# Redesigning a nanobody against a GIY-YIG domain-containing protein

The target is a bacterial GIY-YIG domain-containing protein: MKSPCVYILSSKTKVLYIGVTSDLEARLWQHKQKKIPGFTTKYDITTLVHLELLPDMMQAIAREKQLKGWVRAKKIALILEHNPHWEDLSESWYRNSIIIPRDPSTSSG

The starting nanobody, numbered sequentially along its chain, is: QVQLVESGGALVQPGGSLRLSCAASGFTVSFFKMRWYRQAPGKEREWVAGMTPGRGETSYEDSVKGRFTISRDDARNTVYLQMNSLKPEDTAVYYCNVDTGLDYWGQGTQVTVSS

Modelled complex:
Amino acid sequence: MKSPCVYILSSKTKVLYIGVTSDLEARLWQHKQKKIPGFTTKYDITTLVHLELLPDMMQAIAREKQLKGWVRAKKIALILEHNPHWEDLSESWYRNSIIIPRDPSTSSG
Amino acid sequence: QVQLVESGGALVQPGGSLRLSCAASGFTVSFFKMRWYRQAPGKEREWVAGMTPGRGETSYEDSVKGRFTISRDDARNTVYLQMNSLKPEDTAVYYCNVDTGLDYWGQGTQVTVSS
Repeated sequence: MKSPCVYILSSKTKVLYIGVTSDLEARLWQHKQKKIPGFTTKYDITTLVHLELLPDMMQAIAREKQLKGWVRAKKIALILEHNPHWEDLSESWYRNSIIIPRDPSTSSG
Repeated sequence: QVQLVESGGALVQPGGSLRLSCAASGFTVSFFKMRWYRQAPGKEREWVAGMTPGRGETSYEDSVKGRFTISRDDARNTVYLQMNSLKPEDTAVYYCNVDTGLDYWGQGTQVTVSS
């Protein structure tokens, strides 16, 4: 399931992060494991609240840029239109997976 | 590639039941609002039922409330429409729909309710 997409992550206090990727599952795993240094790790922004699939990376990057230009209220309205309960859309991936509680210092990744 | 394939349409008698399936590929069904539409001969395509992403809050067009149930099997990446107490007015081609940023539609499955 590698598809160009634009996604929005949220913290518990609804601090938003907009990203683009061609491999959402790998990118979300990295965010949830805090393996991406920067803003989302610093503010614990790991809840996937919005997702759009685009035909290619050029269009995905263009959409990402468009969304980053929106005021916060417009971003929240978009999220609530499609995800009115502000749920972690990736929850089903983790509900059906065995999560092995391993020390991060021993994983390669 | 986003793809939706409906199945389960059939000829049934009034009062009967039928379950439609929408097998999805190229995306995860729990990430997007999933909807069923139908189109009767000579009419515009109309919304029938919808399911929000995540926990899947459901909604229905008034004429099908209490008779139709939308549901989702995340493990099979499949959406269903259980149709009970079918009436001749339910005769239509039924379409599965997802809006991932672009609208995608399946090919449709024919449901015919007649004695």

Every structure and binding outcome described here is a computed prediction, not a measurement.

## F32→V + E57→R

What does F32→V + E57→R do to the starting nanobody?

It is predicted to impair binding severely. Binder F32 in CDR1 rests against target L51 and L53, while E57 in CDR2 hydrogen-bonds to target H85. The variant cannot be placed reliably, and this trial cannot separate the two substitutions. The starting design remains the baseline.

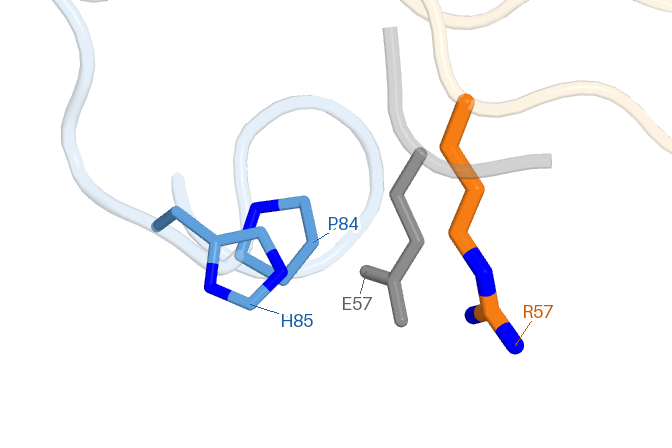
E57→R near target P84 and H85, with the old side chain gray, the new one orange and target residues blue. In every panel, a dashed line is a polar contact in that particular model; the text follows the consensus of the predictions, so the two can differ.

## D99→W + L102→N

How does the CDR3 pair D99→W + L102→N fare?

It ranks better and becomes the baseline. Binder D99 only grazes target H82, whereas W99 lies against H50, E52 and H82, plausibly because its broad ring covers more surface. Binder position 102 loses a faint contact with target P55. As the nanobody shifts, its K33 meets target H82 and its S30 loses a hydrogen bond to target S92. Either substitution could contribute to the gain.

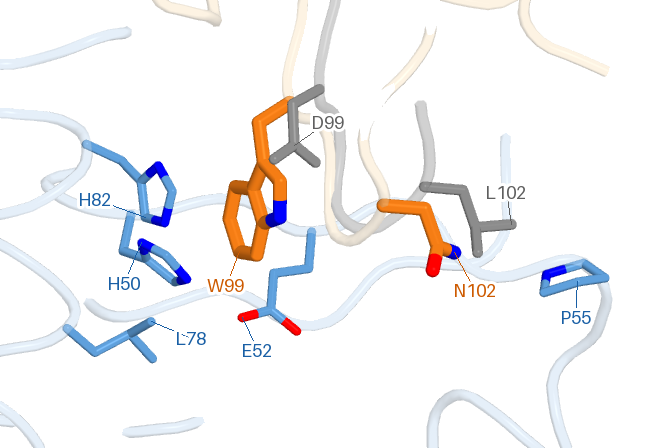
D99→W + L102→N with target H50, E52, P55, L78 and H82.

## G26→V + W99→L

What happens with G26→V + W99→L?

The variant is expected to be a much weaker binder, with no dependable pose. Binder G26 in CDR1 hardly reaches target L53, while W99 contacts three target residues. Losing the large ring is a likely cause, though valine could also strain CDR1.

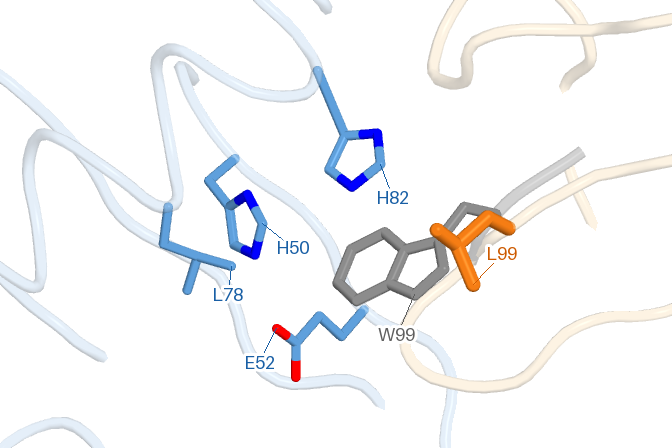
W99→L beside target H50, E52, L78 and H82.

## G54→D + R55→P

How does CDR2 respond to G54→D + R55→P?

The pair is predicted to be strongly deleterious. Binder G54 has no consistent contact, but R55 forms a salt bridge with target E87. No reliable complex emerges. Removing a positive charge and adding a negative one near E87 may be responsible, as may stiffening the loop.

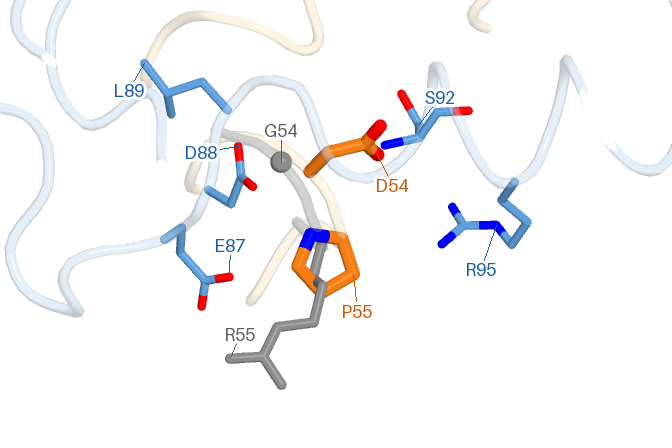
G54→D + R55→P overlaid on the earlier pose, with target E87, D88, L89, S92 and R95.

## F32→L + T100→S

Where does F32→L + T100→S rank?

It ranks far worse than the baseline. Binder F32 covers target L51 and L53, and T100 in CDR3 both touches that L53 and shares a backbone hydrogen bond with it. Two smaller side chains may leave this hydrophobic patch poorly covered, but the new contacts are too uncertain to tell.

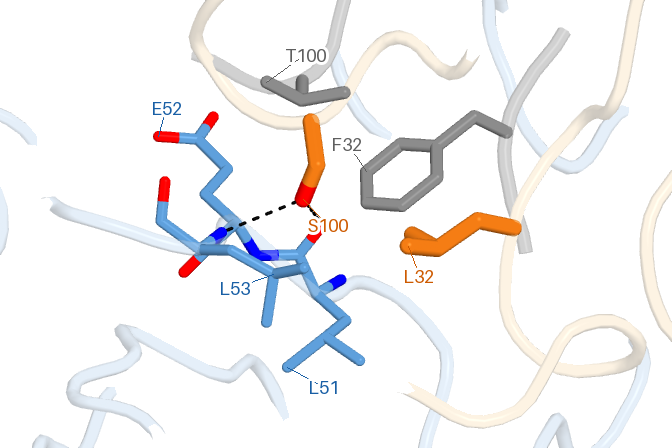
F32→L + T100→S with target L51, E52 and L53.

## F32→I + R35→K

What comes of F32→I + R35→K in CDR1?

This nanobody is predicted to bind far more weakly, and its placement is unresolved. Binder R35 only brushes target H82, so suspicion falls on isoleucine, which may not reproduce the fit of F32's flat ring on the target leucines.

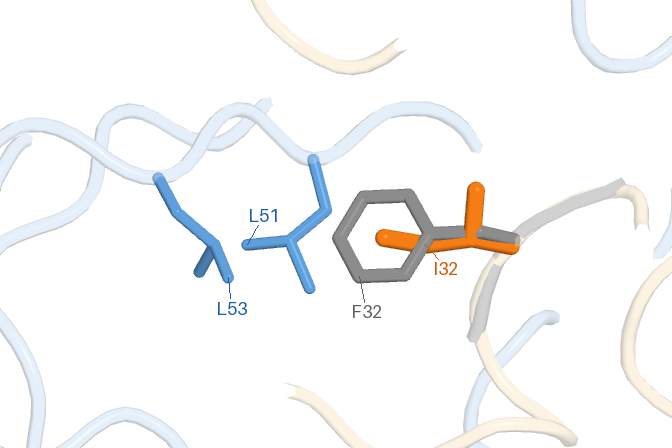
F32→I superimposed on the earlier pose, with target L51 and L53.

## F27→Y + P53→L

Does F27→Y + P53→L change the prediction?

Yes, the pair is predicted to impair binding. Binder position 27 in CDR1 skims target L53 before and after. In CDR2, the new leucine keeps proline's contacts with target N83 and L89 and adds H82, but the nanobody shifts and its K33 loses contact with H82. Extra bulk may displace the loop, although tyrosine's role is not isolated.

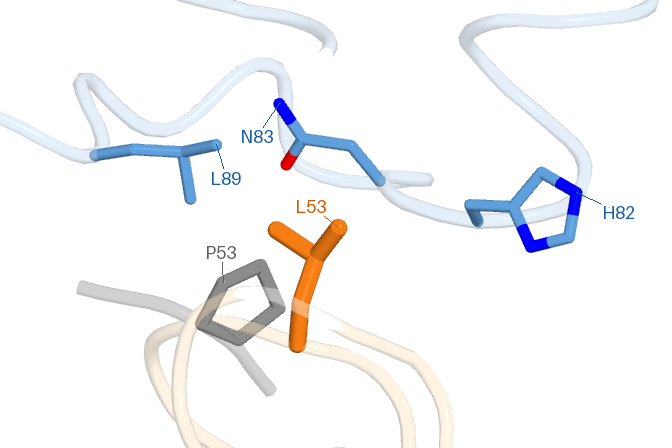
P53→L among target H82, N83 and L89.

## F31→L + T100→L

What is the effect of F31→L + T100→L?

It is predicted to be neutral and is not carried forward. Binder F31 in CDR1 touches target M1, L51 and W93, while its replacement touches L89 and W93. Binder L100 preserves the packing and backbone hydrogen bond with target L53. Leucine may supply enough hydrophobic surface at both sites, or opposing effects may cancel.

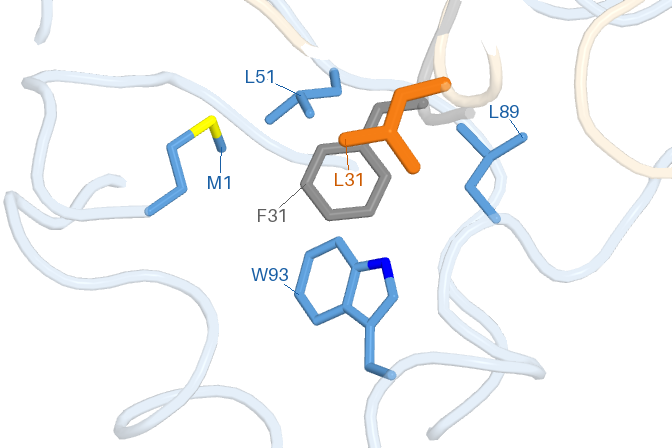
F31→L with target M1, L51, L89 and W93.

## G101→P

What does G101→P alone do?

The expected result is a weaker binder, without a trustworthy pose. Binder G101 in CDR3 scarcely meets target E52, so contacts explain little. Proline may restrict the backbone next to the binder's W99 and T100.

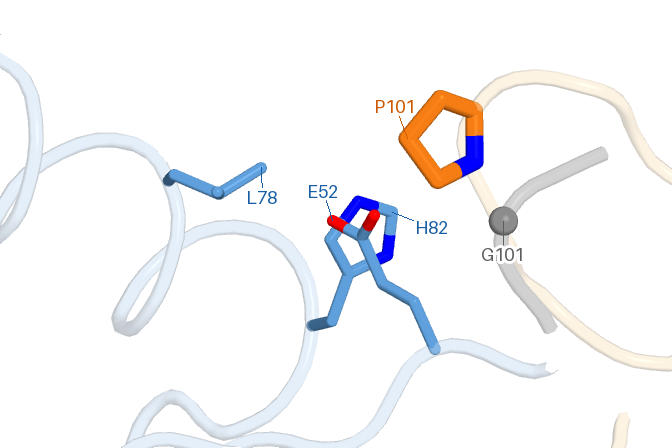
G101→P overlaid on the earlier pose, with target E52, L78 and H82.

## F27→L + T100→I

How does F27→L + T100→I compare with the baseline?

It ranks far worse and yields no credible complex. Binder F27 has marginal contact with target L53, which T100 touches and hydrogen-bonds to. Since leucine at 100 appears tolerated, isoleucine's different shape may matter, or F27 may support CDR1 internally. The contacts do not decide this.

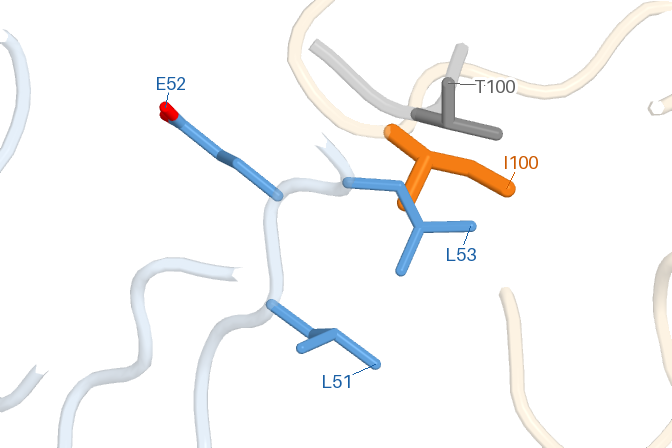
T100→I beside target L51, E52 and L53.

## E57→D

What follows from shortening a CDR2 side chain with E57→D?

Predicted binding is essentially unchanged, so the baseline keeps E57. Aspartate retains the hydrogen bond and packing with target H85. It also avoids glutamate's close approach to the negative target E87, with no evident benefit.

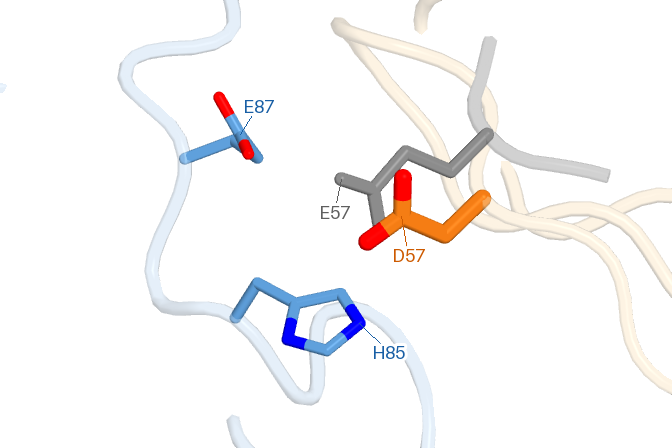
E57→D with target H85 and E87.

## E57→R

What about reversing that charge with E57→R?

This substitution is predicted to improve binding and joins the baseline. In a shifted pose, binder R57 keeps both interactions with target H85 and adds a salt bridge to E87. Given aspartate's neutral result, attraction seems to matter more than relief of repulsion. This also points to F32→V as the problem in the first trial, although the baseline differs.

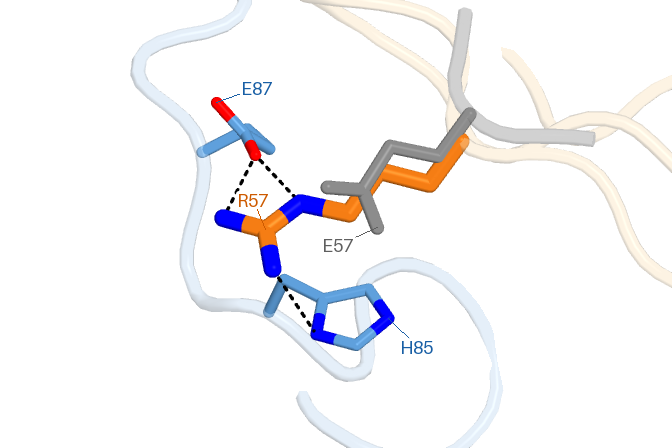
E57→R with target H85 and E87.

## W99→L

How does W99→L behave on its own?

It is predicted to be highly deleterious. Binder W99 spans target H50, E52 and H82, whereas the leucine variant has no convincing placement. Hydrophobicity alone seems insufficient, and the two histidines may favor a broad aromatic partner.

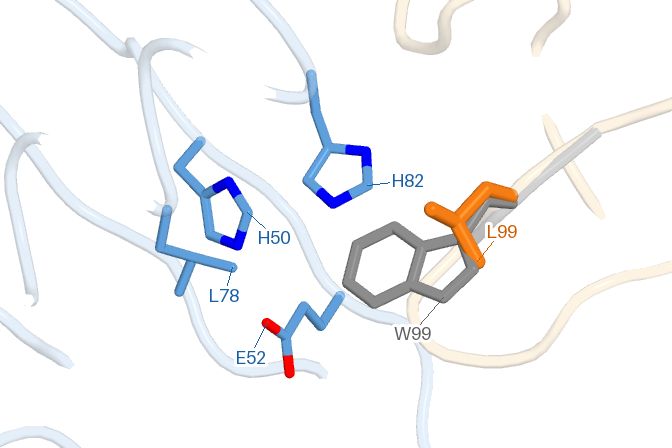
W99→L superimposed on the earlier pose, with target H50, E52, L78 and H82.

## F32→A

What does F32→A mean for binding?

The nanobody is predicted to bind much more weakly. Binder A32 makes no lasting contact where F32 covers target L51 and L53. The pose moves, breaking binder K33's hydrogen bond to the target E81 backbone and binder R55's salt bridge to target E87. The ring therefore appears to anchor the wider interface.

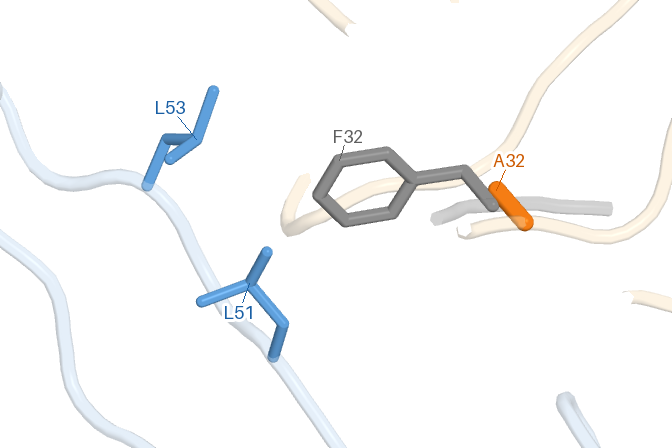
F32→A beside target L51 and L53.

## P53→G + N102→L

What results from P53→G + N102→L?

The pair is predicted to improve binding greatly, and both substitutions are kept. Binder P53 sits against target N83 and L89, while G53 only brushes E87 and L89. The nanobody resettles, with its G54 forming a backbone hydrogen bond to target L89 and its F31 leaving L89 and reaching target E25 and L28. Hydrogen bonds from binder K33 to target E81 and binder R57 to target H85 disappear.

Glycine's flexibility may permit this fit. The restored binder L102 has no consistent target contact, but an indirect contribution remains possible.

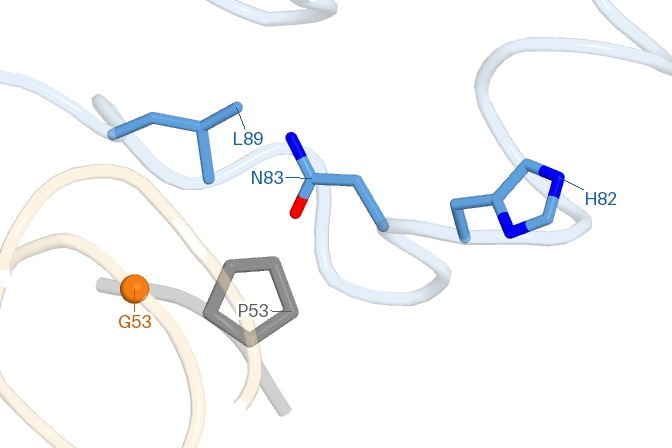
P53→G with target H82, N83 and L89.

## G54→A + T100→S

How does G54→A + T100→S turn out?

A far weaker binder is expected. Binder A54 touches target L89 but loses the backbone hydrogen bond. Binder S100 still hydrogen-bonds to the backbone of target L53, without threonine's packing or backbone-to-backbone pairing. The shifted nanobody gains some contacts, including its W99 with target L78, but its F31 leaves target L24, E25 and L28. Either substitution could be disturbing the backbone alignment.

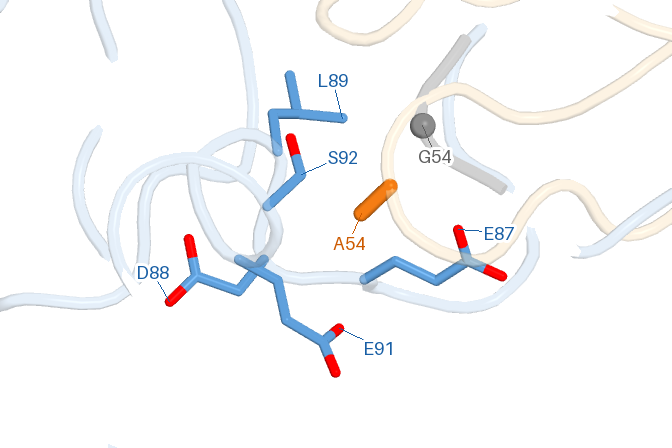
G54→A with target E87, D88, L89, E91 and S92.

## What this target wants from a binder

The best design carries P53→G + E57→R + D99→W and ranks far better than the start, with a confidently predicted interface: QVQLVESGGALVQPGGSLRLSCAASGFTVSFFKMRWYRQAPGKEREWVAGMTGGRGRTSYEDSVKGRFTISRDDARNTVYLQMNSLKPEDTAVYYCNVWTGLDYWGQGTQVTVSS

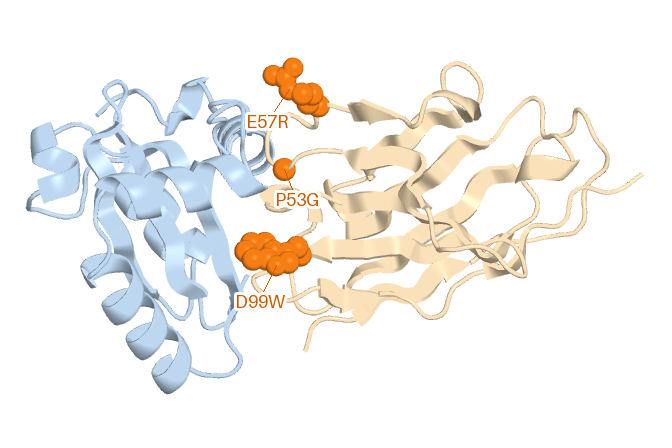
The final complex, with the target pale blue, the binder pale orange and side chains that differ from the start as orange spheres.

The predictions most clearly favor two aromatic binder residues: F32 against target L51 and L53, and W99 against target H50, E52 and H82. Binder F31 occupies a largely hydrophobic patch including target L24, L28, L48, L51 and W93, although leucine appears tolerable there in an earlier baseline.

They also favor positive side chains at binder positions 55 and 57, both pairing with target E87. Backbone hydrogen bonds join binder G54 to target L89 and binder T100 to target L53, and glycines at binder positions 53 and 54 seem to suit this arrangement. The nanobody's framework D74 adds a hydrogen bond to target S92.

In the binder, the predictions argue against shrinking F32 or W99 and against proline at 101. Less certainly, because the evidence comes from paired substitutions, they disfavor bulk at 53 or 54, loss of R55, and serine or isoleucine at 100.